# Side-chain substitutions in an antibody Fv modelled against an Asp23/Gls24 family protein

The target is an Asp23/Gls24 family envelope stress response protein from Microbacterium sp., or possibly one domain of it. The site comprises a helix, an adjacent strand and nearby loops. All structures and binding effects described here are computed rather than measured.

Target sequence: MSDLEPLARRVDDALRAVDGVVDVYAARPLAARVLRTTLDADAPLSAVTENTDGLTVEVSIGVTDASPSVDTARRAAIAVGEALGGTPASLTVRVSRVVRDAGAVGAGGVA

Starting Fv: VH: QVQLVQSGAEVKKPGSSVKVSCKASGGILNYLFTSWVRQAPGQGLEWMGGIIPVLGIANYAQKFQGRVTITADESTSTAYMELSSLRSEDTAVYYCAREAYTSGSGAFDYWGRGTLVTVSS VL: DIQMTQSPSTLSASVGDRVTITCRASEGINNYLAWYQQKPGKAPKLLIYKASSLESGVPSRFSGSRSGTEFTLTISSLQPDDFATYYCQQGYSSPWTFGGGTKVEIK

Modelled complex:
């Protein structure tokens, strides 16, 4: 069994660097409850699992309303692909919140 | 590395449709943003629209809305652009282009060689 | 839609000249600006991404800069291989848009 936790953390880190992404959420709400009970602050929020056809990757992000949401989702998908480094994957990106932020910075910033 | 191979040149009559293909080779292709850009003879570059297959998000320039459909087949790593109700002013070279991982900037570092579509009576 | 105003539309220059091409965005695009070179009969080639980052394999005589919504491509010493048309493109907000192009003609 491959340890996919480091890869999932790279996915979380990549998402946090995407312009217009203001937060990363637990991809699977049930898993979020388990993580809370273990108090593991470093546990990955994105879900990465392995199957016969490659990886399944699920991410959940909050985006600023100060940036175009379609383009933010595009950047997030590309960032996940970069973090996966050529590994075949089925990717799901969920925009779970659009966060009102009158003061959001867009350029190359962390959201 | 990604190589983009486009289908061959087409000659079409006004009112008909054309479907151009763009097959990608190499690594992770289903979360690359694939765009279609056309260039009429002697003219500049014009973005038509694009898709990220894994998101199912297709976005089109308003000028082409209703006439263009961009799709992809993830299993064959092939994107398609279909333009309907062709007019003579649609005569152009049609490029597929993809945004690479290393930029994330909306820049296209991979381009097909282009497909000439000629619309004539 | 974000309009990209590129100037000049044509310029004539000699080998060795410093060449400057500008592109202005109608609204903020952060640094999501790319520059392309296109020769007749060929697909565009990426030169600069993120306003100032040089694409791999592109000669160091090419550089890009940004001041607000104004972007500049500079060729520090024009070479015979640089006869081409250059385009800017914003990748910030769909629909993505290109500048009108600058044809660089060698005197």
């Amino acid at each position: 069994m491959s340890d996919l936790e480091p890869l999932a953390r790279r996915v979380d880190d990549a998402l946090r660097a995407v312009d217009g992404v203001v937060d990363v959420y637990a991809a699977r709400p049930l898993a979020a409850r388990v993580l809370r009970t273990t108090l593991d602050a470093d546990a990955p929020l994105s879900a990465v699992t392995e199957n016969t056809d490659g990886l399944t990757v699920e991410v959940s992000i909050g985006v600023t309303d100060a940036s175009p949401s379609v383009d933010t989702a595009r950047r997030a998908a590309i960032a996940v692909g970069e973090a996966l480094g050529g590994t075949p994957a089925s990717l799901t990106v969920r925009v779970s919140r659009v966060v009102r932020d009158a003061g959001a910075v867009g350029a190359g910033g962390v959201a | 590395q990604v190589q983009l191979v486009q289908s061959g040149a087409e000659v079409k009559k006004p009112g008909s449709s054309v479907k151009v293909s763009c097959k990608a080779s190499g690594g992770i292709l289903n979360y690359l943003f694939t765009s279609w850009v056309r260039q009429a003879p002697g003219q500049g570059l014009e973005w038509m629209g694009g898709i990220i297959p894994v998101l199912g998000i297709a976005n089109y320039a308003q000028k082409f809305q209703g006439r263009v459909t961009i799709t992809a087949d993830e299993s064959t790593s092939t994107a398609y652009m279909e333009l309907s109700s062709l007019r003579s002013e649609d005569t152009a070279v049609y490029y597929c282009a993809r945004e690479a991982y290393t930029s994330g900037s909306g820049a296209f570092d991979y381009w097909g060689r282009g497909t000439l579509v000629t619309v004539s009576s | 839609d974000i309009q990209m105003t590129q100037s000049p539309s044509t310029l004539s220059a000699s080998v060795g000249d410093r060449v400057t091409i500008t592109c202005r965005a109608s609204e903020g695009i952060n640094n999501y600006l790319a520059w392309y070179q296109q020769k007749p009969g060929k697909a565009p080639k990426l030169l600069i991404y993120k306003a100032s980052s040089l694409e791999s394999g592109v000669p160091s005589r090419f550089s890009g800069s940004r001041s607000g919504t104004e972007f500049t491509l500079t060729i520090s010493s024009l070479q015979p291989d640089d006869f081409a048309t250059y385009y800017c493109q914003q990748g910030y907000s769909s629909p993505w848009t290109f500048g009108g192009g600058t044809k660089v003609e060698i005197k």

Numbering is sequential along each chain. Antibody residues are marked heavy or light, and unmarked residues belong to the target. Each step modifies the current lead, the best design so far, and is compared with it.

## Heavy Tyr31 to Phe and Leu32 to Ala

Owing to heavy Tyr31 to Phe and Leu32 to Ala, the modelled complex strengthens. In CDR-H1, heavy Phe31 keeps the tyrosine's packing against Gly81 and Leu91 and adds Ala89, plausibly because a ring without a hydroxyl suits this nonpolar patch. Heavy residue 32 has no steady target contact in either form, and heavy Thr102 loses its backbone hydrogen bond to Glu82. Both substitutions enter the current lead, their contributions unseparated.

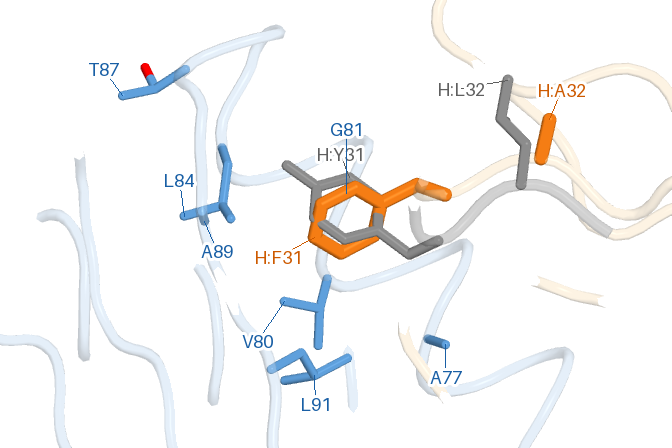
Heavy Tyr31 to Phe and Leu32 to Ala near Gly81, Ala89 and Leu91, with old side chains gray, new ones orange and target residues blue. These views use one predicted model apiece and draw its polar contacts as dashes; only those that persist from model to model count as bonds in the text.

## Heavy Phe31 to Tyr and light Tyr92 to Leu

Combining heavy Phe31 to Tyr with light Tyr92 to Leu is predicted to be highly unfavorable for binding. Heavy Tyr31 gives up Ala89 and Leu91 and hydrogen-bonds to the backbone of Gly86 and Thr87, suggesting that the hydroxyl draws the ring off the nonpolar patch. Light Leu92 preserves the backbone bond to Arg75, but light Trp96 loses its bond to Asp71. Neither substitution is kept.

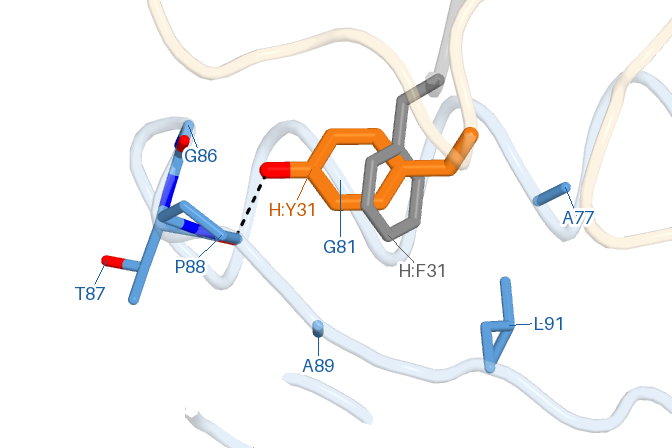
Heavy Phe31 to Tyr near Gly86, Thr87, Ala89 and Leu91.

## Heavy Phe33 to Trp and Glu99 to Tyr, light Ser93 to Gly

For heavy Phe33 to Trp, heavy Glu99 to Tyr and light Ser93 to Gly, the computed verdict is a large loss. In the current lead, heavy Phe33 lies against Arg74, heavy Glu99 forms a salt bridge with it, and light Ser93 grazes Pro68 and Asp71. The variant cannot be placed reliably and is discarded. Removing the arginine's counter-charge while crowding it with larger rings is a possible cause.

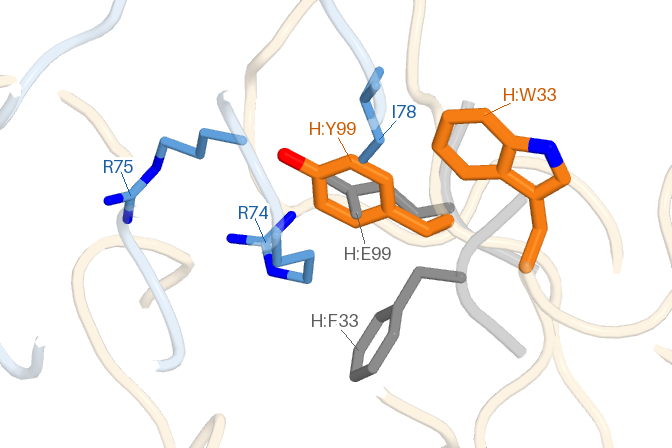
Heavy Phe33 to Trp and Glu99 to Tyr near Arg74, with the variant laid onto the earlier pose.

## Heavy Ile28 to Thr and Asn59 to Thr

With heavy Ile28 to Thr and Asn59 to Thr, predicted binding goes up. Heavy residue 28 loses a marginal contact with Gly86, while heavy residue 59, in CDR-H2, only brushes Val70 before and after. These contacts do not explain the gain. Both threonines are carried forward.

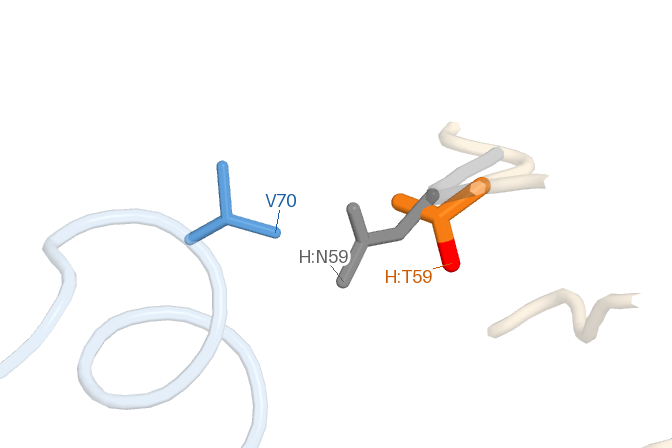
Heavy Asn59 to Thr beside Val70.

## Heavy Thr34 to Val, Ile52 to Thr and Thr102 to Val

If heavy Thr34 becomes Val, heavy Ile52 becomes Thr and heavy Thr102 becomes Val, predicted binding stays about the same. Heavy residue 34 remains off the interface, and heavy Thr52 still skims Arg74 and Ala77 but no longer Ile78. Heavy Val102 bonds to Glu82 through its backbone, which requires no side-chain hydroxyl. Heavy Glu99 gains packing against Ile78 while light Tyr92 loses Pro68, so the changes may offset one another. The current lead stands.

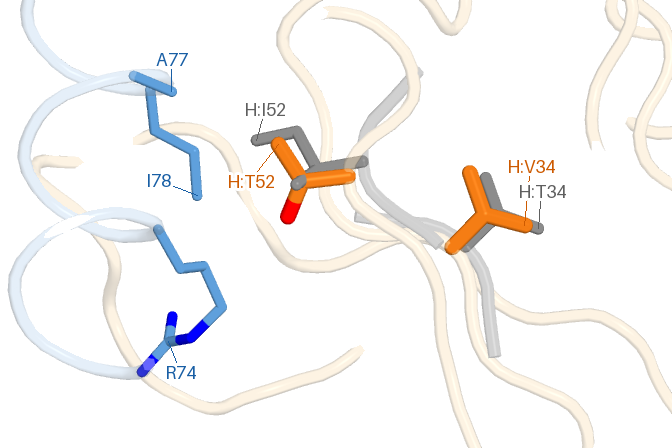
Heavy Ile52 to Thr and Thr34 to Val, shown with Arg74, Ala77 and Ile78.

## Heavy Leu55 to Phe and Tyr101 to His

In short, heavy Leu55 to Phe with Tyr101 to His is expected to bind much worse. Heavy Leu55 spans Ala73 and Ala77 on the helix and Leu91 and Val93 on the strand, whereas phenylalanine reaches only Val93. A flat ring may fit this groove less well than a branched chain. In CDR-H3, the smaller heavy His101 retains little of the tyrosine's packing against Glu82. The pair is dropped.

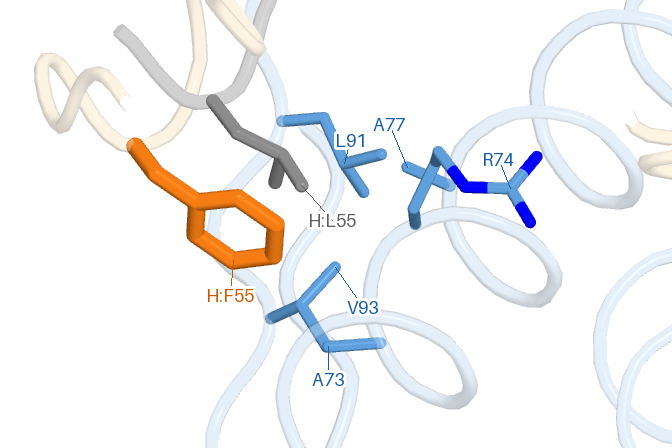
Heavy Leu55 to Phe among Ala73, Ala77, Leu91 and Val93.

## Heavy Ala58 to Thr and Thr102 to Val

After heavy Ala58 to Thr and Thr102 to Val, the modelled complex holds about as well as before. Heavy residue 58 has no lasting target contact either way. Heavy Val102 turns a glancing contact with Glu82 into packing, while light Trp96 loses its bond to Asp71. This position appears to tolerate either similarly shaped side chain, and the current lead is unchanged.

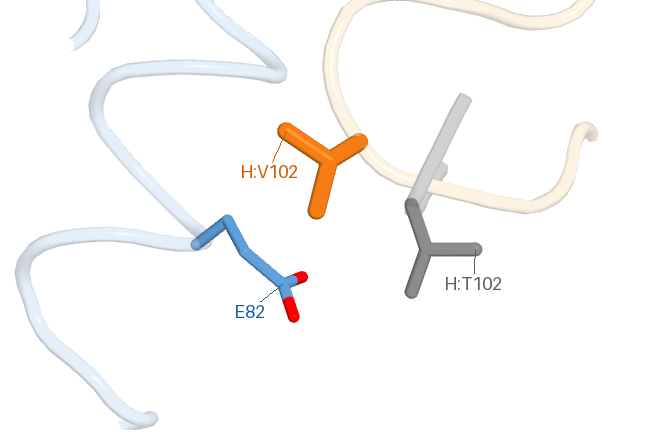
Heavy Thr102 to Val beside Glu82.

## Heavy Phe31 to His and Glu99 to Trp, light Gly28 to Val

Heavy Phe31 to His, heavy Glu99 to Trp and light Gly28 to Val are together strongly unfavorable for predicted binding. No dependable pose emerges, and the variant is set aside. Light Gly28 has no steady target contact, but heavy Phe31 covers Val80, Gly81, Leu84, Ala89 and Leu91 in the current lead. A polar ring there could be costly, as could losing the heavy Glu99 salt bridge to Arg74.

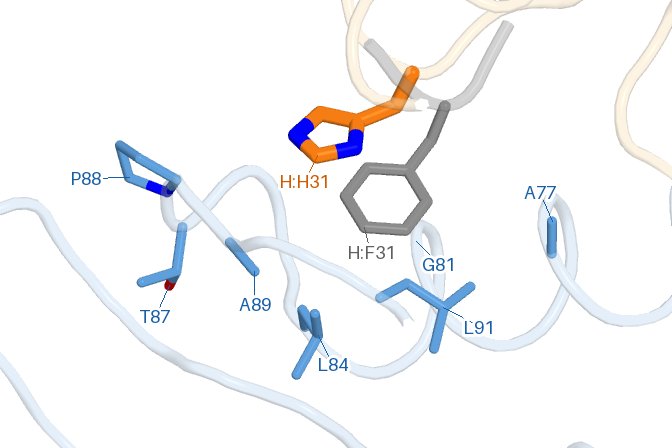
Heavy Phe31 to His near Gly81, Leu84 and Leu91, with the variant laid onto the earlier pose.

## Heavy Thr34 to Val and Ile52 to Thr, light Tyr32 to Asn

The computed verdict on heavy Thr34 to Val, heavy Ile52 to Thr and light Tyr32 to Asn is a gain. In CDR-L1, light Tyr32 packs against and hydrogen-bonds to Asp19 and Arg75, whereas asparagine merely grazes Asp19. Light Tyr92 and light Trp96 also lose contacts. Heavy Val34 stays off the interface and heavy Thr52 at its margin, but heavy Thr59 now packs against Val70, and heavy Glu99 and heavy Thr102 against Ile78.

Removing the light-chain ring may let the heavy chain settle closer to the helix. The two heavy substitutions were neutral earlier, but alongside another change, so no single substitution can take the credit. All three join the current lead.

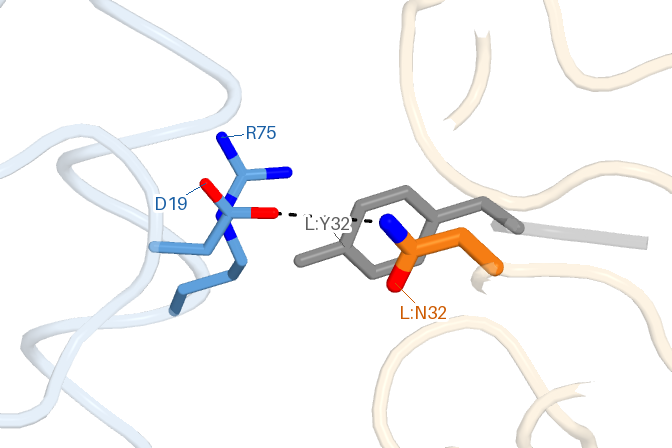
Light Tyr32 to Asn near Asp19 and Arg75.

## Heavy Val54 to Trp and Thr59 to Ile, light Asn30 to Arg

With heavy Val54 to Trp, heavy Thr59 to Ile and light Asn30 to Arg, predicted binding falls sharply. In the current lead, heavy Val54 rests on Ser90 and Leu91, heavy Thr59 rests on Val70, and light Asn30 hydrogen-bonds to Asp19. All three replacements are larger, so crowding is plausible, but the model is too uncertain to locate it. None is retained.

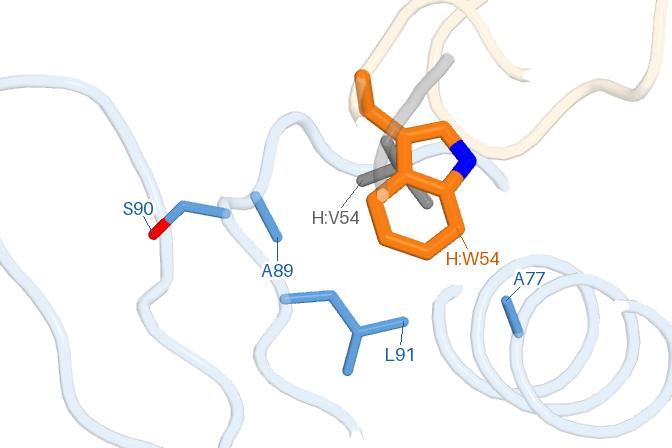
Heavy Val54 to Trp near Ser90 and Leu91.

## Heavy Phe31 to Tyr and Val54 to Tyr

If heavy Phe31 and heavy Val54 both become Tyr, expected binding drops steeply. The original side chains both pack against Leu91, and two bulkier, hydroxyl-bearing replacements may be too much for that shared surface. The variant has no trustworthy pose and is not pursued.

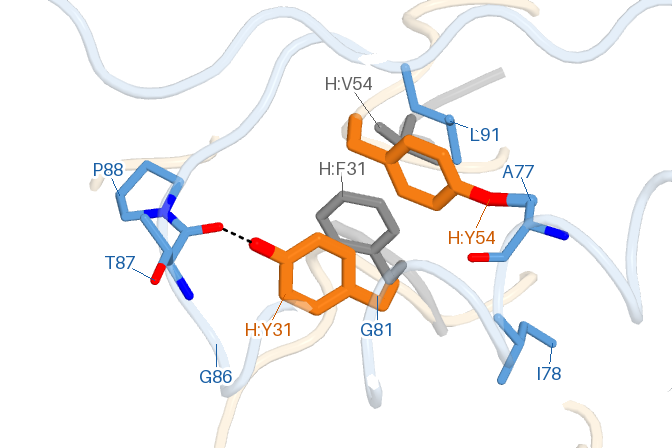
Heavy Phe31 to Tyr and Val54 to Tyr near Gly81 and Leu91.

## Heavy Phe31 to Val, Phe33 to Asp and Tyr101 to Arg

Heavy Phe31 to Val, Phe33 to Asp and Tyr101 to Arg amount to much worse predicted binding. They remove the rings that lie against the Leu91 patch, Arg74 and Glu82, respectively. Although the new charges nominally complement Arg74 and Glu82, no convincing complex forms, suggesting that they cannot offset the combined loss of packing. The current lead remains.

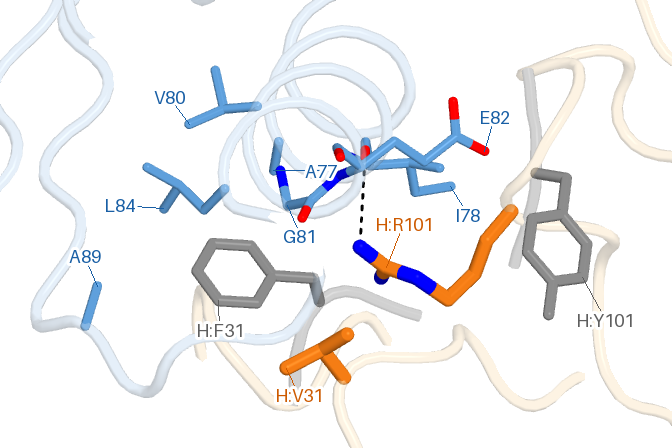
Heavy Phe31 to Val and Tyr101 to Arg near Gly81, Glu82 and Leu84.

## Heavy Asn30 to Ile and Leu55 to Tyr

Owing to heavy Asn30 to Ile and Leu55 to Tyr, the modelled complex weakens greatly. Isoleucine lacks the amide with which heavy Asn30 can bond to the Ala89 backbone, and tyrosine again puts a ring where heavy Leu55 fits between helix and strand. Either could matter, since the variant's placement is unresolved. Both are rejected.

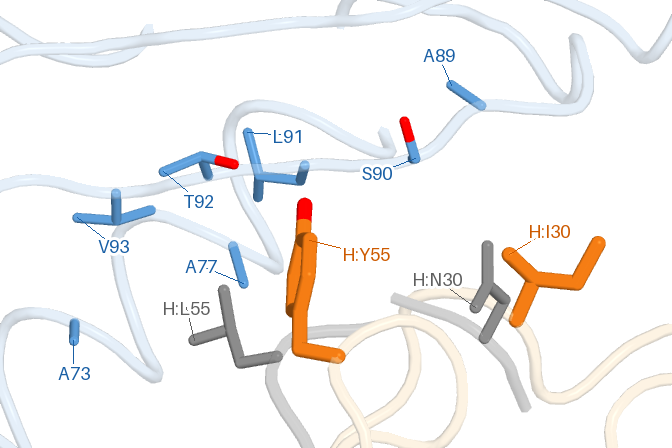
Heavy Leu55 to Tyr and Asn30 to Ile near Ala77, Ala89 and Val93, with the variant laid onto the earlier pose.

## Heavy Phe31 to Leu and Ala32 to Ser

Pairing heavy Phe31 to Leu with Ala32 to Ser is very unfavorable for computed binding. No reliable pose is found, and the pair is abandoned. Leucine is nonpolar but may be unable to cover the ring's broad patch. Serine also adds polarity where heavy Ala32 lightly touches Ile78, so the cause remains ambiguous.

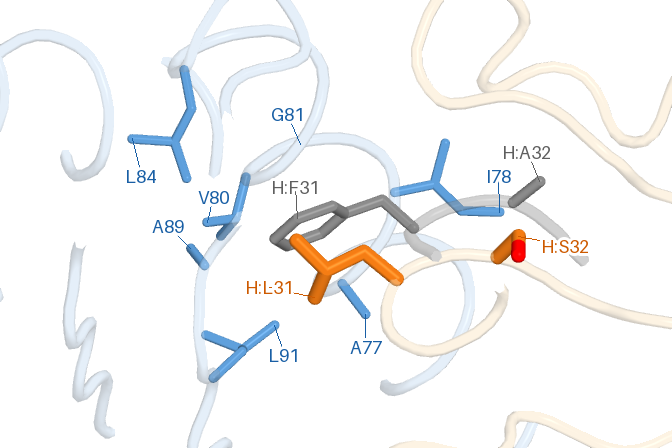
Heavy Phe31 to Leu and Ala32 to Ser near Ile78, Leu84 and Leu91.

## Heavy Thr52 to Ser, Thr59 to Arg and Ser103 to Tyr

For heavy Thr52 to Ser, Thr59 to Arg and Ser103 to Tyr, the predicted verdict is a large loss. The pose shifts, ending the packing of heavy residue 59 against Val70 and the faint contacts of heavy residue 52 with Arg74 and Ala77 and heavy residue 103 with Glu82. Heavy Leu55 also leaves Leu91. A long, charged arginine may be ill suited to Val70, though its effect is not isolated. The variant is discarded.

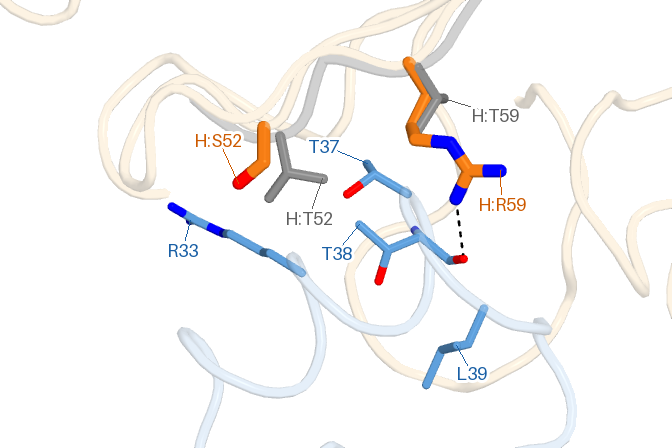
Heavy Thr59 to Arg and Thr52 to Ser with Arg33, Thr37, Thr38 and Leu39, the old binder laid onto the new pose.

## Heavy Phe31 to Tyr and Thr52 to Ile

With heavy Phe31 to Tyr and Thr52 to Ile, predicted binding goes far down. Heavy Tyr31 bonds to the backbone of Thr87 and Ala89 but loses packing against Val80, Leu84 and Ala89. Heavy Ile52 packs against Arg74, while heavy Asn30, heavy Val54 and heavy Thr102 each lose contact. Since earlier leads accommodate heavy Ile52, the tyrosine is the likelier cause. Neither is kept.

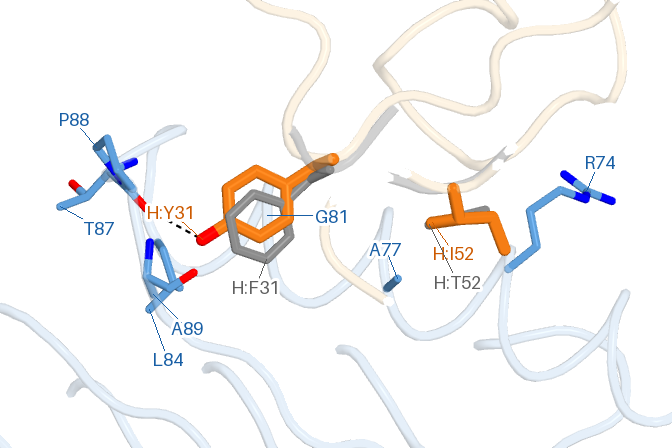
Heavy Phe31 to Tyr and Thr52 to Ile near Arg74, Leu84, Thr87 and Ala89.

## The resulting design and the target's preferences

The best design carries heavy Thr28, Phe31, Ala32, Val34, Thr52 and Thr59, with light Asn32. It is predicted to bind far better than the starting Fv, and its interface is modelled with confidence.

Final Fv: VH: QVQLVQSGAEVKKPGSSVKVSCKASGGTLNFAFVSWVRQAPGQGLEWMGGITPVLGIATYAQKFQGRVTITADESTSTAYMELSSLRSEDTAVYYCAREAYTSGSGAFDYWGRGTLVTVSS VL: DIQMTQSPSTLSASVGDRVTITCRASEGINNNLAWYQQKPGKAPKLLIYKASSLESGVPSRFSGSRSGTEFTLTISSLQPDDFATYYCQQGYSSPWTFGGGTKVEIK

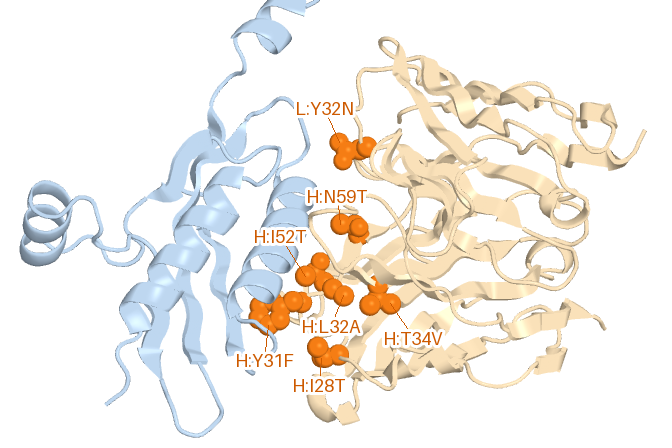
The final complex, with the target pale blue, the binder pale orange and side chains that differ from the start as orange spheres.

The predictions favor closely fitted nonpolar side chains between helix and strand: heavy Phe31 over Val80, Gly81, Leu84, Ala89 and Leu91, compact heavy Val54 against the strand, and branched heavy Leu55 reaching Ala73, Ala77, Leu91 and Val93. Around Arg74, they favor acidic heavy Glu99 with the rings of heavy Phe33 and light Trp96. Heavy Tyr101 and heavy Thr102 cover Glu82, and the small heavy Thr59 meets Val70.

Hydrogen bonds complete the modelled interface, from heavy Asn30 to Ala89, light Asn30 to Asp19, light Ser94 to Asp71, and the backbone of light Gly91 and light Tyr92 to Arg74 and Arg75. Light position 32 needs no ring.

With the caveat that substitutions are tested only in combination, the predictions argue against replacing heavy Phe31, placing aromatics at heavy positions 54 or 55, or exchanging heavy Glu99 for a bulky neutral residue. They also discourage trading nonpolar packing near Leu91 for additional hydrogen bonds.